Q: How can a small protein grip a site where nonpolar patches lie among charged side chains, beside an acidic tail, when burying a charge carries a cost? The target is a chorismate mutase from Alcaligenaceae.

Target sequence: MSKPAMHNDERPAVERTLDAVRRDVAEIDRQIIAGLATRERLAAEAVRFKRSAADITDLPLRANLLARIDRQAADAGVSRALAHAVYNAILDVSIPRQLELFANRHVEPTSERD

Starting 93-residue minibinder: GKSVRQNYRLKFKGKSYKLRITASKKGVSIKPLNKNIKTKEDKEFAKIVKKVKKKYKGYTLEELRKELAYPKDGNPITLLLIVHMLKELKKLQ

Folding the sequences together gives this model.
Amino acid sequence: MSKPAMHNDERPAVERTLDAVRRDVAEIDRQIIAGLATRERLAAEAVRFKRSAADITDLPLRANLLARIDRQAADAGVSRALAHAVYNAILDVSIPRQLELFANRHVEPTSERD
Amino acid sequence: GKSVRQNYRLKFKGKSYKLRITASKKGVSIKPLNKNIKTKEDKEFAKIVKKVKKKYKGYTLEELRKELAYPKDGNPITLLLIVHMLKELKKLQ
């Protein structure tokens, strides 16, 4: 028994409004920001386990992260250009911030007098 | 002209060293404050500070931030010194 063609059921995009698309984008933006907040907290937590400032700036570790992001982007259908731009921006901000947190545990401000 | 100045203590090879970081519109500078340079460790620390002072003279806040994100010198003491130069420059924003 053959099934009838169901072409109309497979074309919902023509039926959407711009406002509906904009609402969906806004929800995704909220999820992205929540993920960034969690990532910042986890990066700060990880600083406690670093033995040296060089462990935070480890270029091979950064390369390994970007390779993982490349695989995740490919699996999710995200362009490599977008994924790399985003994660490089994240790390450009996060790594100096992690170094600031690390330094606060190892360098103490003092008064200007000895 | 607005400027900031902060003294810091940093441990290096079991000893505490003092230094001063000054930031202004002209840039950021670092000065060792320890008066007695006797041991090999003292001389080594002073050399690192002198190298950092010379190498990063005139760097902007963004250039220092880039150096921390992509360091050409991975020496941990160098990185800590650069971080605090960055922190003092940020106070001028």
């Amino acid at each position: 028994m053959s099934k009838p063609a169901m072409h109309n059921d497979e074309r919902p995009a023509v039926e959407r409004t711009l406002d509906a698309v904009r609402r969906d984008v806004a929800e995704i933006d909220r999820q992205i920001i929540a993920g960034l907040a969690t990532r910042e907290r986890l990066a700060a937590e990880a600083v406690r386990f670093k033995r040296s400032a060089a462990d935070i700036t480890d270029l091979p570790l950064r390369a390994n992260l970007l390779a993982r992001i490349d695989r995740q982007a490919a699996d999710a259908g995200v362009s490599r250009a977008l994924a790399h731009a985003v994660y490089n921006a994240i790390l450009d901000v996060s790594i100096p911030r992690q170094l600031e947190l690390f330094a606060n545990r190892h360098v103490e401000p003092t008064s200007e007098r000895d | 002209g607005k400027s900031v100045r902060q003294n810091y203590r940093l441990k290096f090879k079991g000893k505490s060293y003092k230094l001063r970081i000054t930031a202004s519109k002209k840039g950021v500078s670092i000065k060792p404050l320890n008066k007695n340079i006797k041991t090999k460790e003292d001389k080594e620390f002073a050399k690192i500070v002198k190298k950092v002072k010379k190498k990063y003279k005139g760097y902007t806040l963004e250039e220092l931030r880039k150096e921390l994100a992509y360091p050409k010198d991975g020496n941990p003491i160098t990185l800590l010194l650069i971080v605090h130069m960055l922190k003092e420059l940020k106070k001028l924003q």

A: The structures here are modelled, so every effect on binding is a prediction. At the start, the binder's first strand runs along the target's tail, from V107 to E112. Its second and third helices, and the loop between them, rest on the target's helices. Each trial is compared with the parent, the best design up to that point.

Q: In the first trial, would you expect L68->V + Y70->K to destabilise the complex?

A: Yes, it is likely destabilised, and the variant has no reliable modelled pose. In the parent, L68 on the second helix lies against the target's P96 and L99, while Y70 in the following loop touches and hydrogen-bonds to the target's R62 and D92. Valine has less reach, and lysine could bring a positive charge near R62. Either might be responsible.

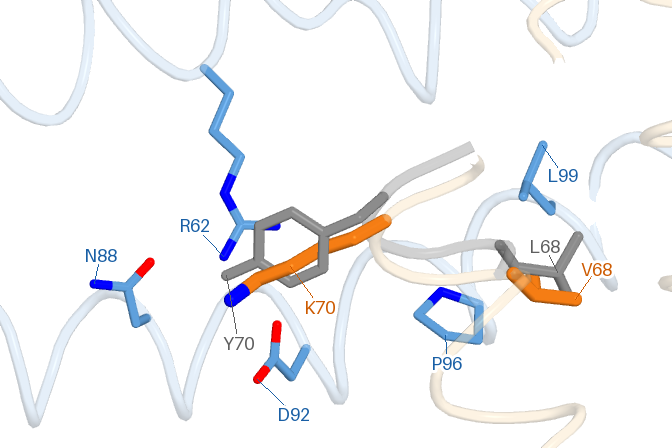
L68->V + Y70->K near the target's R62, D92, P96 and L99, with old side chains gray, new ones orange and target residues blue. Throughout, dashed lines are the polar contacts of just the one model drawn; the text follows the consensus of the predictions, so the two can differ.

Q: Up, down or flat: how does L33->R affect binding?

A: Flat, by prediction. L33 is a loop residue with no lasting target contact. Arginine forms salt bridges with the target's E112 and D114, but exposed charge pairs may barely repay the water they displace. The parent stays.

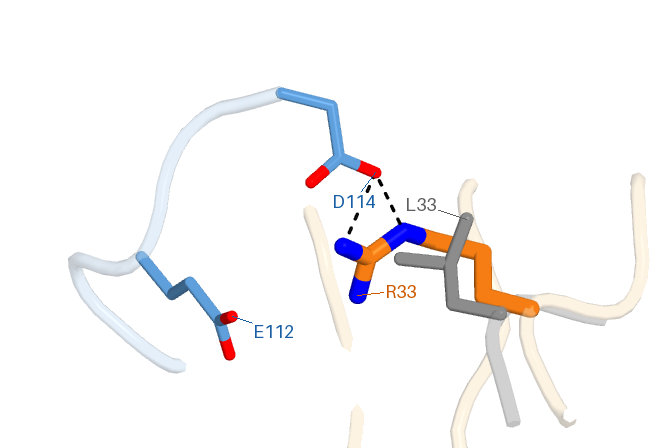
L33->R with the target's E112 and D114.

Q: Is binding gained or reduced with Y70->H?

A: Gained, in the prediction. Histidine keeps the hydrogen bond to the target's D92 but gives up tyrosine's bond to R62 and its packing against both residues. A smaller polar ring may fit more easily beside this charged pair, though the contacts alone don't explain the gain. This variant becomes the parent.

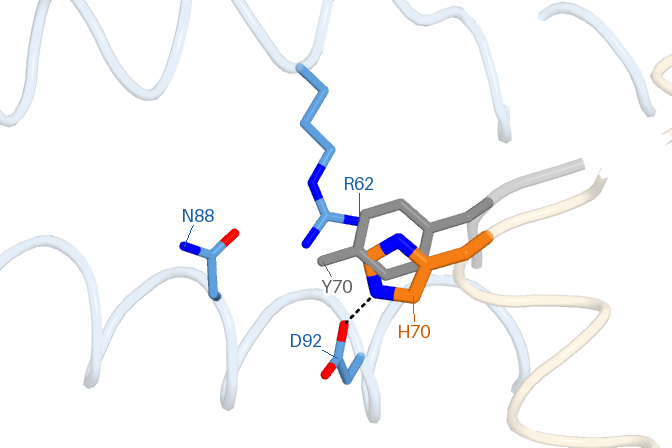
Y70->H with the target's R62, N88 and D92.

Q: Up, down or flat after K51->S + L79->A?

A: Predicted binding is far down, and no pose can be trusted. K51, on the binder's first helix, has no regular target contact, whereas L79 on the third rests against the target's A53 and T57. Shortening the leucine could leave a hollow there, although an effect of serine on the fold can't be excluded. Neither substitution is kept.

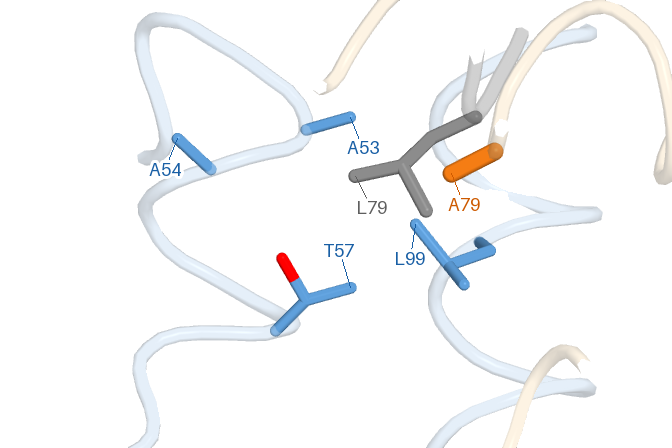
L79->A with the target's A53, A54, T57 and L99.

Q: Is K18->R a favourable change?

A: It is predicted to be neutral. K18, on the second strand, hydrogen-bonds to the backbone of the target's D114, and arginine makes no persistent contact. A bond to the very end of a chain is probably worth little. Lysine stays.

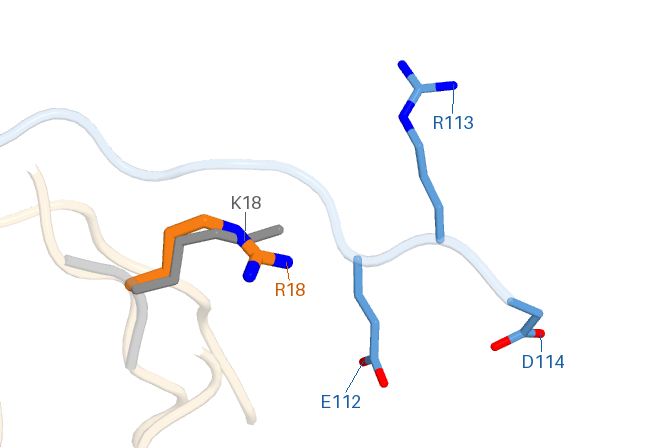
K18->R with the target's E112, R113 and D114.

Q: Would you expect G74->M + V83->N to destabilise the complex?

A: Yes, it is likely destabilised, and the binder sits differently. In the parent, G74 in the loop grazes the target's A54, and V83 on the third helix nestles against the target's L99, E100 and A103. Afterwards M74 only brushes A53, and N83 only brushes T57, I95, P96 and L99. A polar amide may suit this largely nonpolar patch poorly, but replacing glycine could also strain the loop. The pair is dropped.

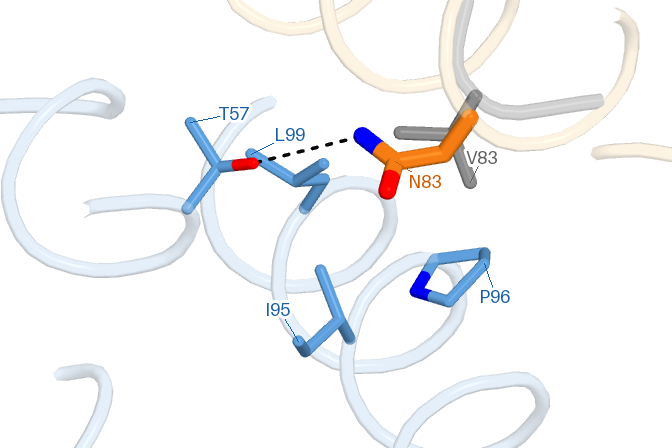
V83->N with the target's T57, I95, P96 and L99, the old binder laid onto the new pose.

Q: How does A69->W affect binding: up, down or flat?

A: Sharply down in the prediction, with no dependable pose. A69, on the second helix, fits against the target's D92 and P96 while its backbone hydrogen-bonds to the target's R62. With the main chain so close, there is probably no room for tryptophan's double ring. Alanine stays.

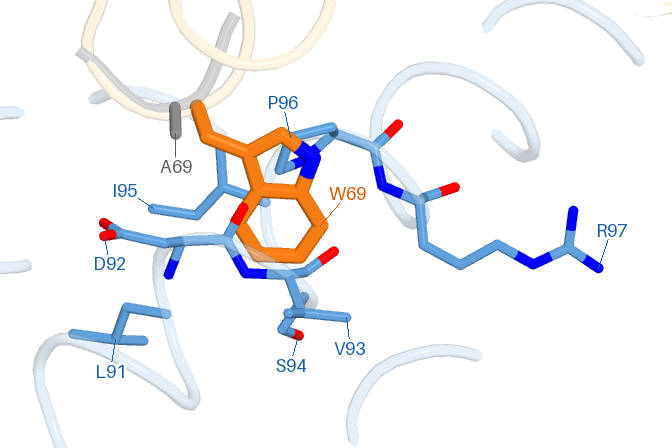
A69->W with the target's L91 through R97, the variant laid onto the earlier design's pose.

Q: Is binding gained or reduced with L19->V + K90->R?

A: A gain is predicted. Position 19, on the second strand, has no consistent target contact either way. K90, on the third helix, pairs with the target's E100 but lies near the like charge of the target's R97. Arginine keeps the salt bridge without that close approach, which may help. Elsewhere, the binder's R9 gains a salt bridge to the target's E108 and its R65 meets the target's P96, while its L86 leaves E100. Neither substitution can claim the credit alone, and both enter the parent.

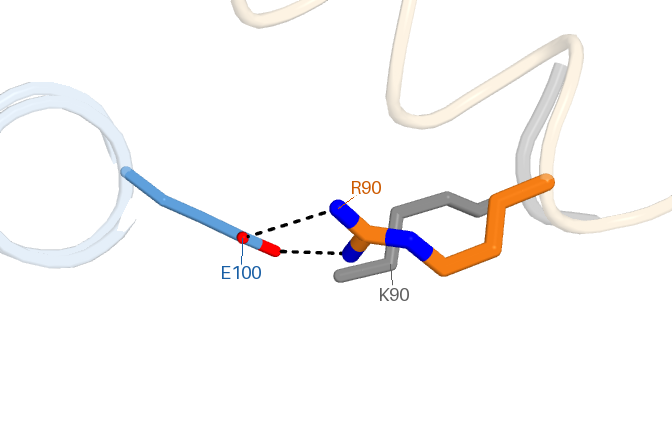
K90->R with the target's E100.

Q: Up, down or flat after P76->K?

A: Far down, as computed, and the binder finds no convincing pose. P76, early in the third helix, sits against the target's A54. Proline offers a compact nonpolar surface and often helps start a helix, and a flexible, charged lysine may do neither job. Proline is retained.

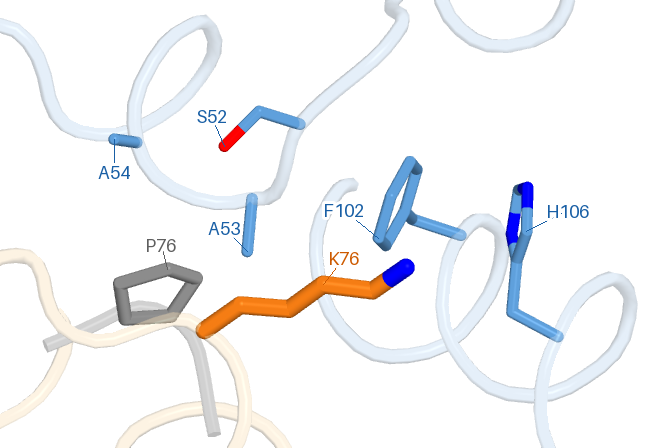
P76->K with the target's S52, A53, A54, F102 and H106.

Q: Is L10->Y favourable for binding?

A: The prediction is neutral. Both side chains, on the first strand, lean on the target's V107, so there seems to be room for a ring but no reward. The binder's N7 also loses its contact with the target's E112, and its R9 loses the salt bridge to E108. The parent is unchanged.

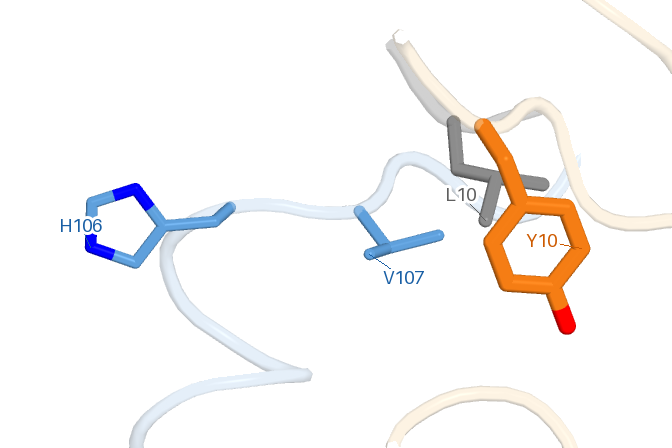
L10->Y with the target's H106 and V107.

Q: Would you expect H84->M to destabilise the complex?

A: No, it is likely stabilised, and by a large margin. H84, on the third helix, touches the target's A103 and V107, while methionine touches only V107. The gain therefore isn't explained by added contacts. Possibly a flexible, nonpolar chain suits this greasy spot better than a ring whose nitrogens need hydrogen-bond partners. M84 joins the parent.

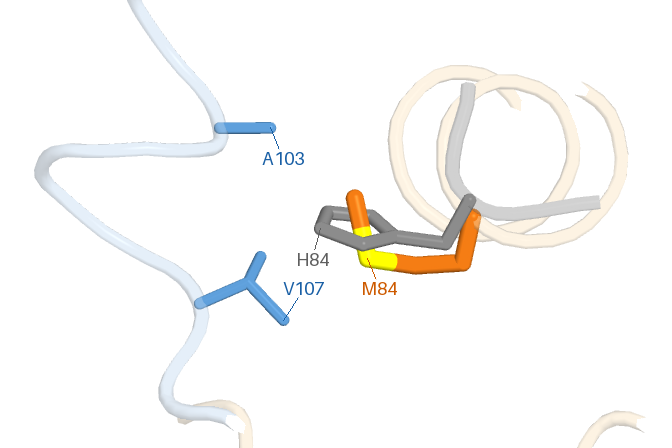
H84->M with the target's A103 and V107.

Q: What does R20->Q do to binding: up, down or flat?

A: Flat, according to the prediction. R20, on the second strand, only skims the target's E112, and glutamine has no settled contact. The positive charge apparently contributes little here. The parent keeps arginine.

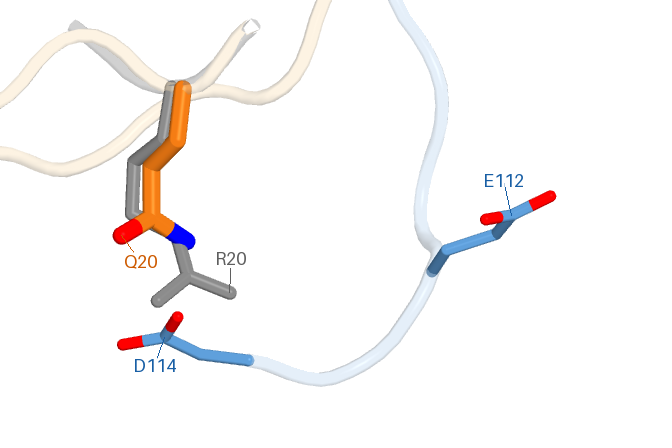
R20->Q with the target's E112 and D114.

Q: Is binding gained or reduced with N7->K?

A: Neither; predicted binding is about the same. N7, on the first strand, pairs backbone to backbone with the target's T110 and hydrogen-bonds to the main chain of S111. Lysine keeps the pairing and trades the S111 bond for hydrogen bonds and packing with the target's E112, which also gains a salt bridge from the binder's R20. The backbone pairing may matter more than these exchanges. The substitution is not kept.

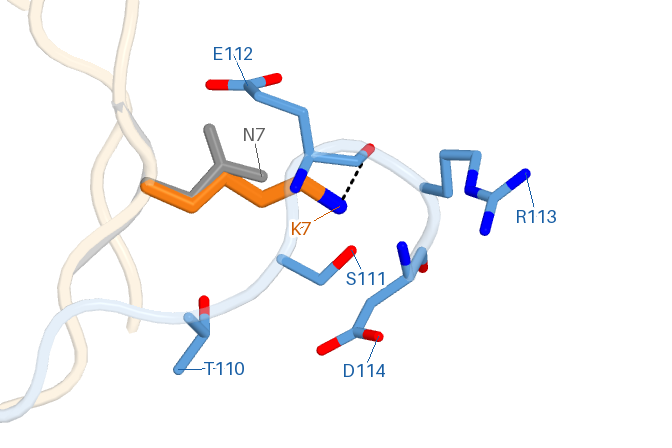
N7->K with the target's T110 through D114.

Q: Up, down or flat after R90->F?

A: Steeply down, by prediction. The binder's R90 forms a salt bridge with the target's E100, whereas phenylalanine makes no sustained contact, and the binder's R65 also comes off the target's P96. Lysine and arginine both pair with E100, so a positive charge seems important at this position. Arginine stays.

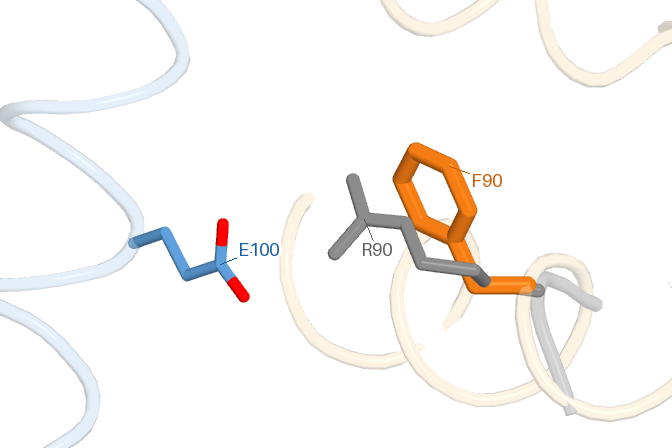
R90->F with the target's E100.

Q: Would R9->K be a favourable change?

A: It is expected to be neutral. On the first strand, lysine preserves arginine's backbone hydrogen bonding, packing and salt bridge with the target's E108, losing only the contact with T110. Either basic side chain appears to serve, and the parent stands.

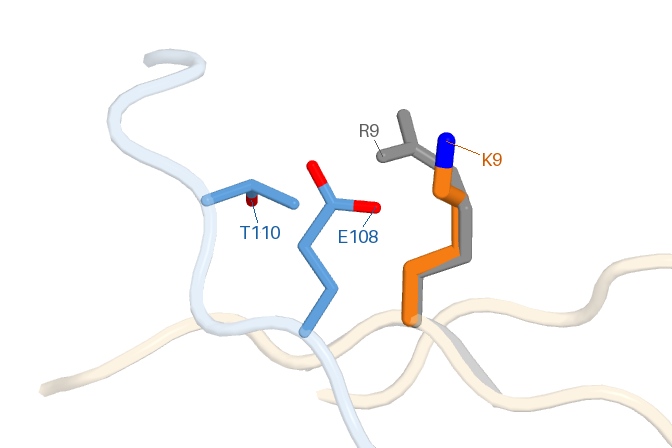
R9->K with the target's E108 and T110.

Q: Would you expect N7->T to destabilise the complex?

A: No, stability likely stays the same. Threonine loses asparagine's hydrogen bond to the target's S111 but lies against T110, S111 and E112. The backbone pairing with T110 survives, as it does with lysine, which suggests that the main chain does the work here. Asparagine remains.

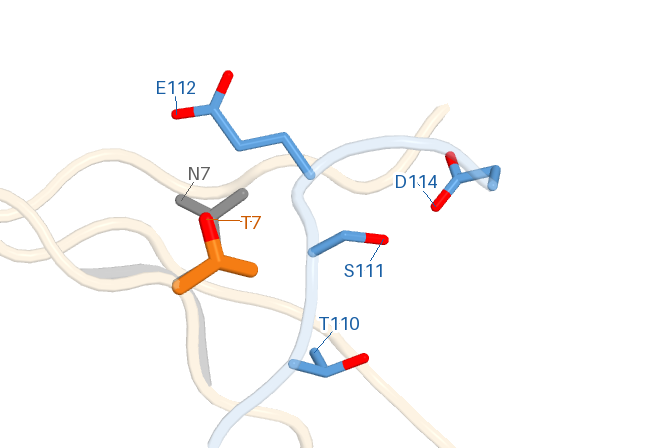
N7->T with the target's T110, S111, E112 and D114.

Q: Up, down or flat: how does R20->K + L79->K affect binding?

A: A large drop is predicted. K20 exchanges arginine's faint contact with the target's E112 for packing and a salt bridge with D114. K79 still lies on the target's A53 and T57, as leucine does, but the binder's P76 and L80 lose their hold on the target's A54 and A53, respectively. Since position 20 tolerates glutamine, the likelier cause is a charge in this snug patch, though L79->K isn't tested alone. Both are set aside.

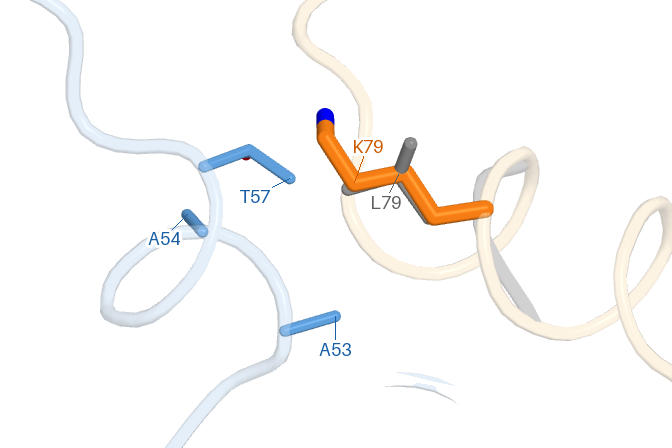
L79->K with the target's A53, A54 and T57.

Q: Is binding gained or reduced with P71->I?

A: Reduced, in the prediction. Isoleucine touches the target's T57 just as proline does, but the binder's P76 loses contact with the target's A54. Proline may hold this loop in a shape that seats the third helix, so it stays.

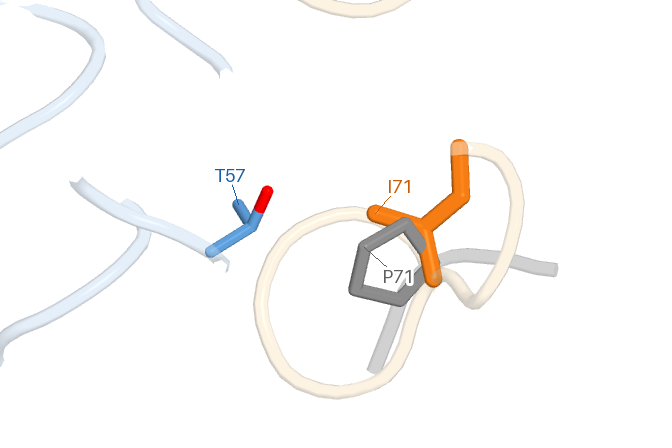
P71->I with the target's T57.

Q: Which design is best overall?

A: The one carrying L19->V + Y70->H + H84->M + K90->R. Its predicted binding is far better than the starting design's, and its interface is modelled with confidence.

Final sequence: GKSVRQNYRLKFKGKSYKVRITASKKGVSIKPLNKNIKTKEDKEFAKIVKKVKKKYKGYTLEELRKELAHPKDGNPITLLLIVMMLKELRKLQ

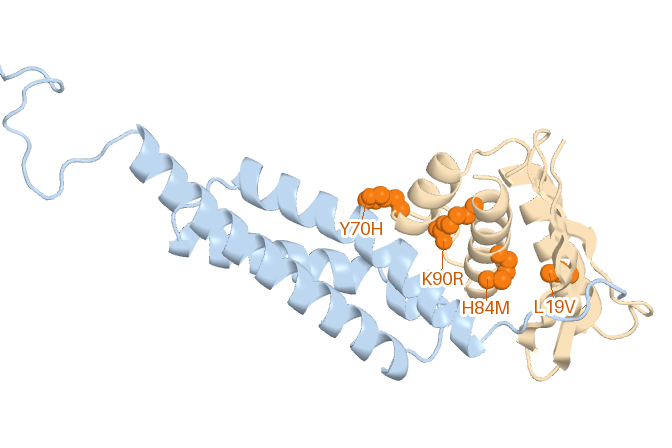
The whole final complex, with the target pale blue, the binder pale orange and side chains that differ from the start as orange spheres.

Q: What does this target want from a binder?

A: The predictions favour close, nonpolar packing on its helices. The binder's L68 covers the target's P96 and L99, and its P76, L79, L80 and V83 line a surface that includes the target's A53, A54, T57, L99 and A103. Methionine is much preferred to histidine at binder position 84, against the target's V107. Position 69 appears to need a small side chain, and prolines are favoured at 71 and 76. The case for L68, L79 and V83 rests on paired substitutions, and L80 is untested.

Among polar contacts, the predictions favour histidine over tyrosine at binder position 70, facing the target's D92, and a positive charge at 90, facing the target's E100. Along the tail, binder positions 7 and 9 pair through their backbones with the target's T110 and E108, and tolerate the side chains tried.

The changes to avoid are bulk at 69, loss of either proline or of the charge at 90, and probably shorter, polar or charged side chains in the nonpolar patch. Extra salt bridges to the target's E112 and D114 bring no predicted gain.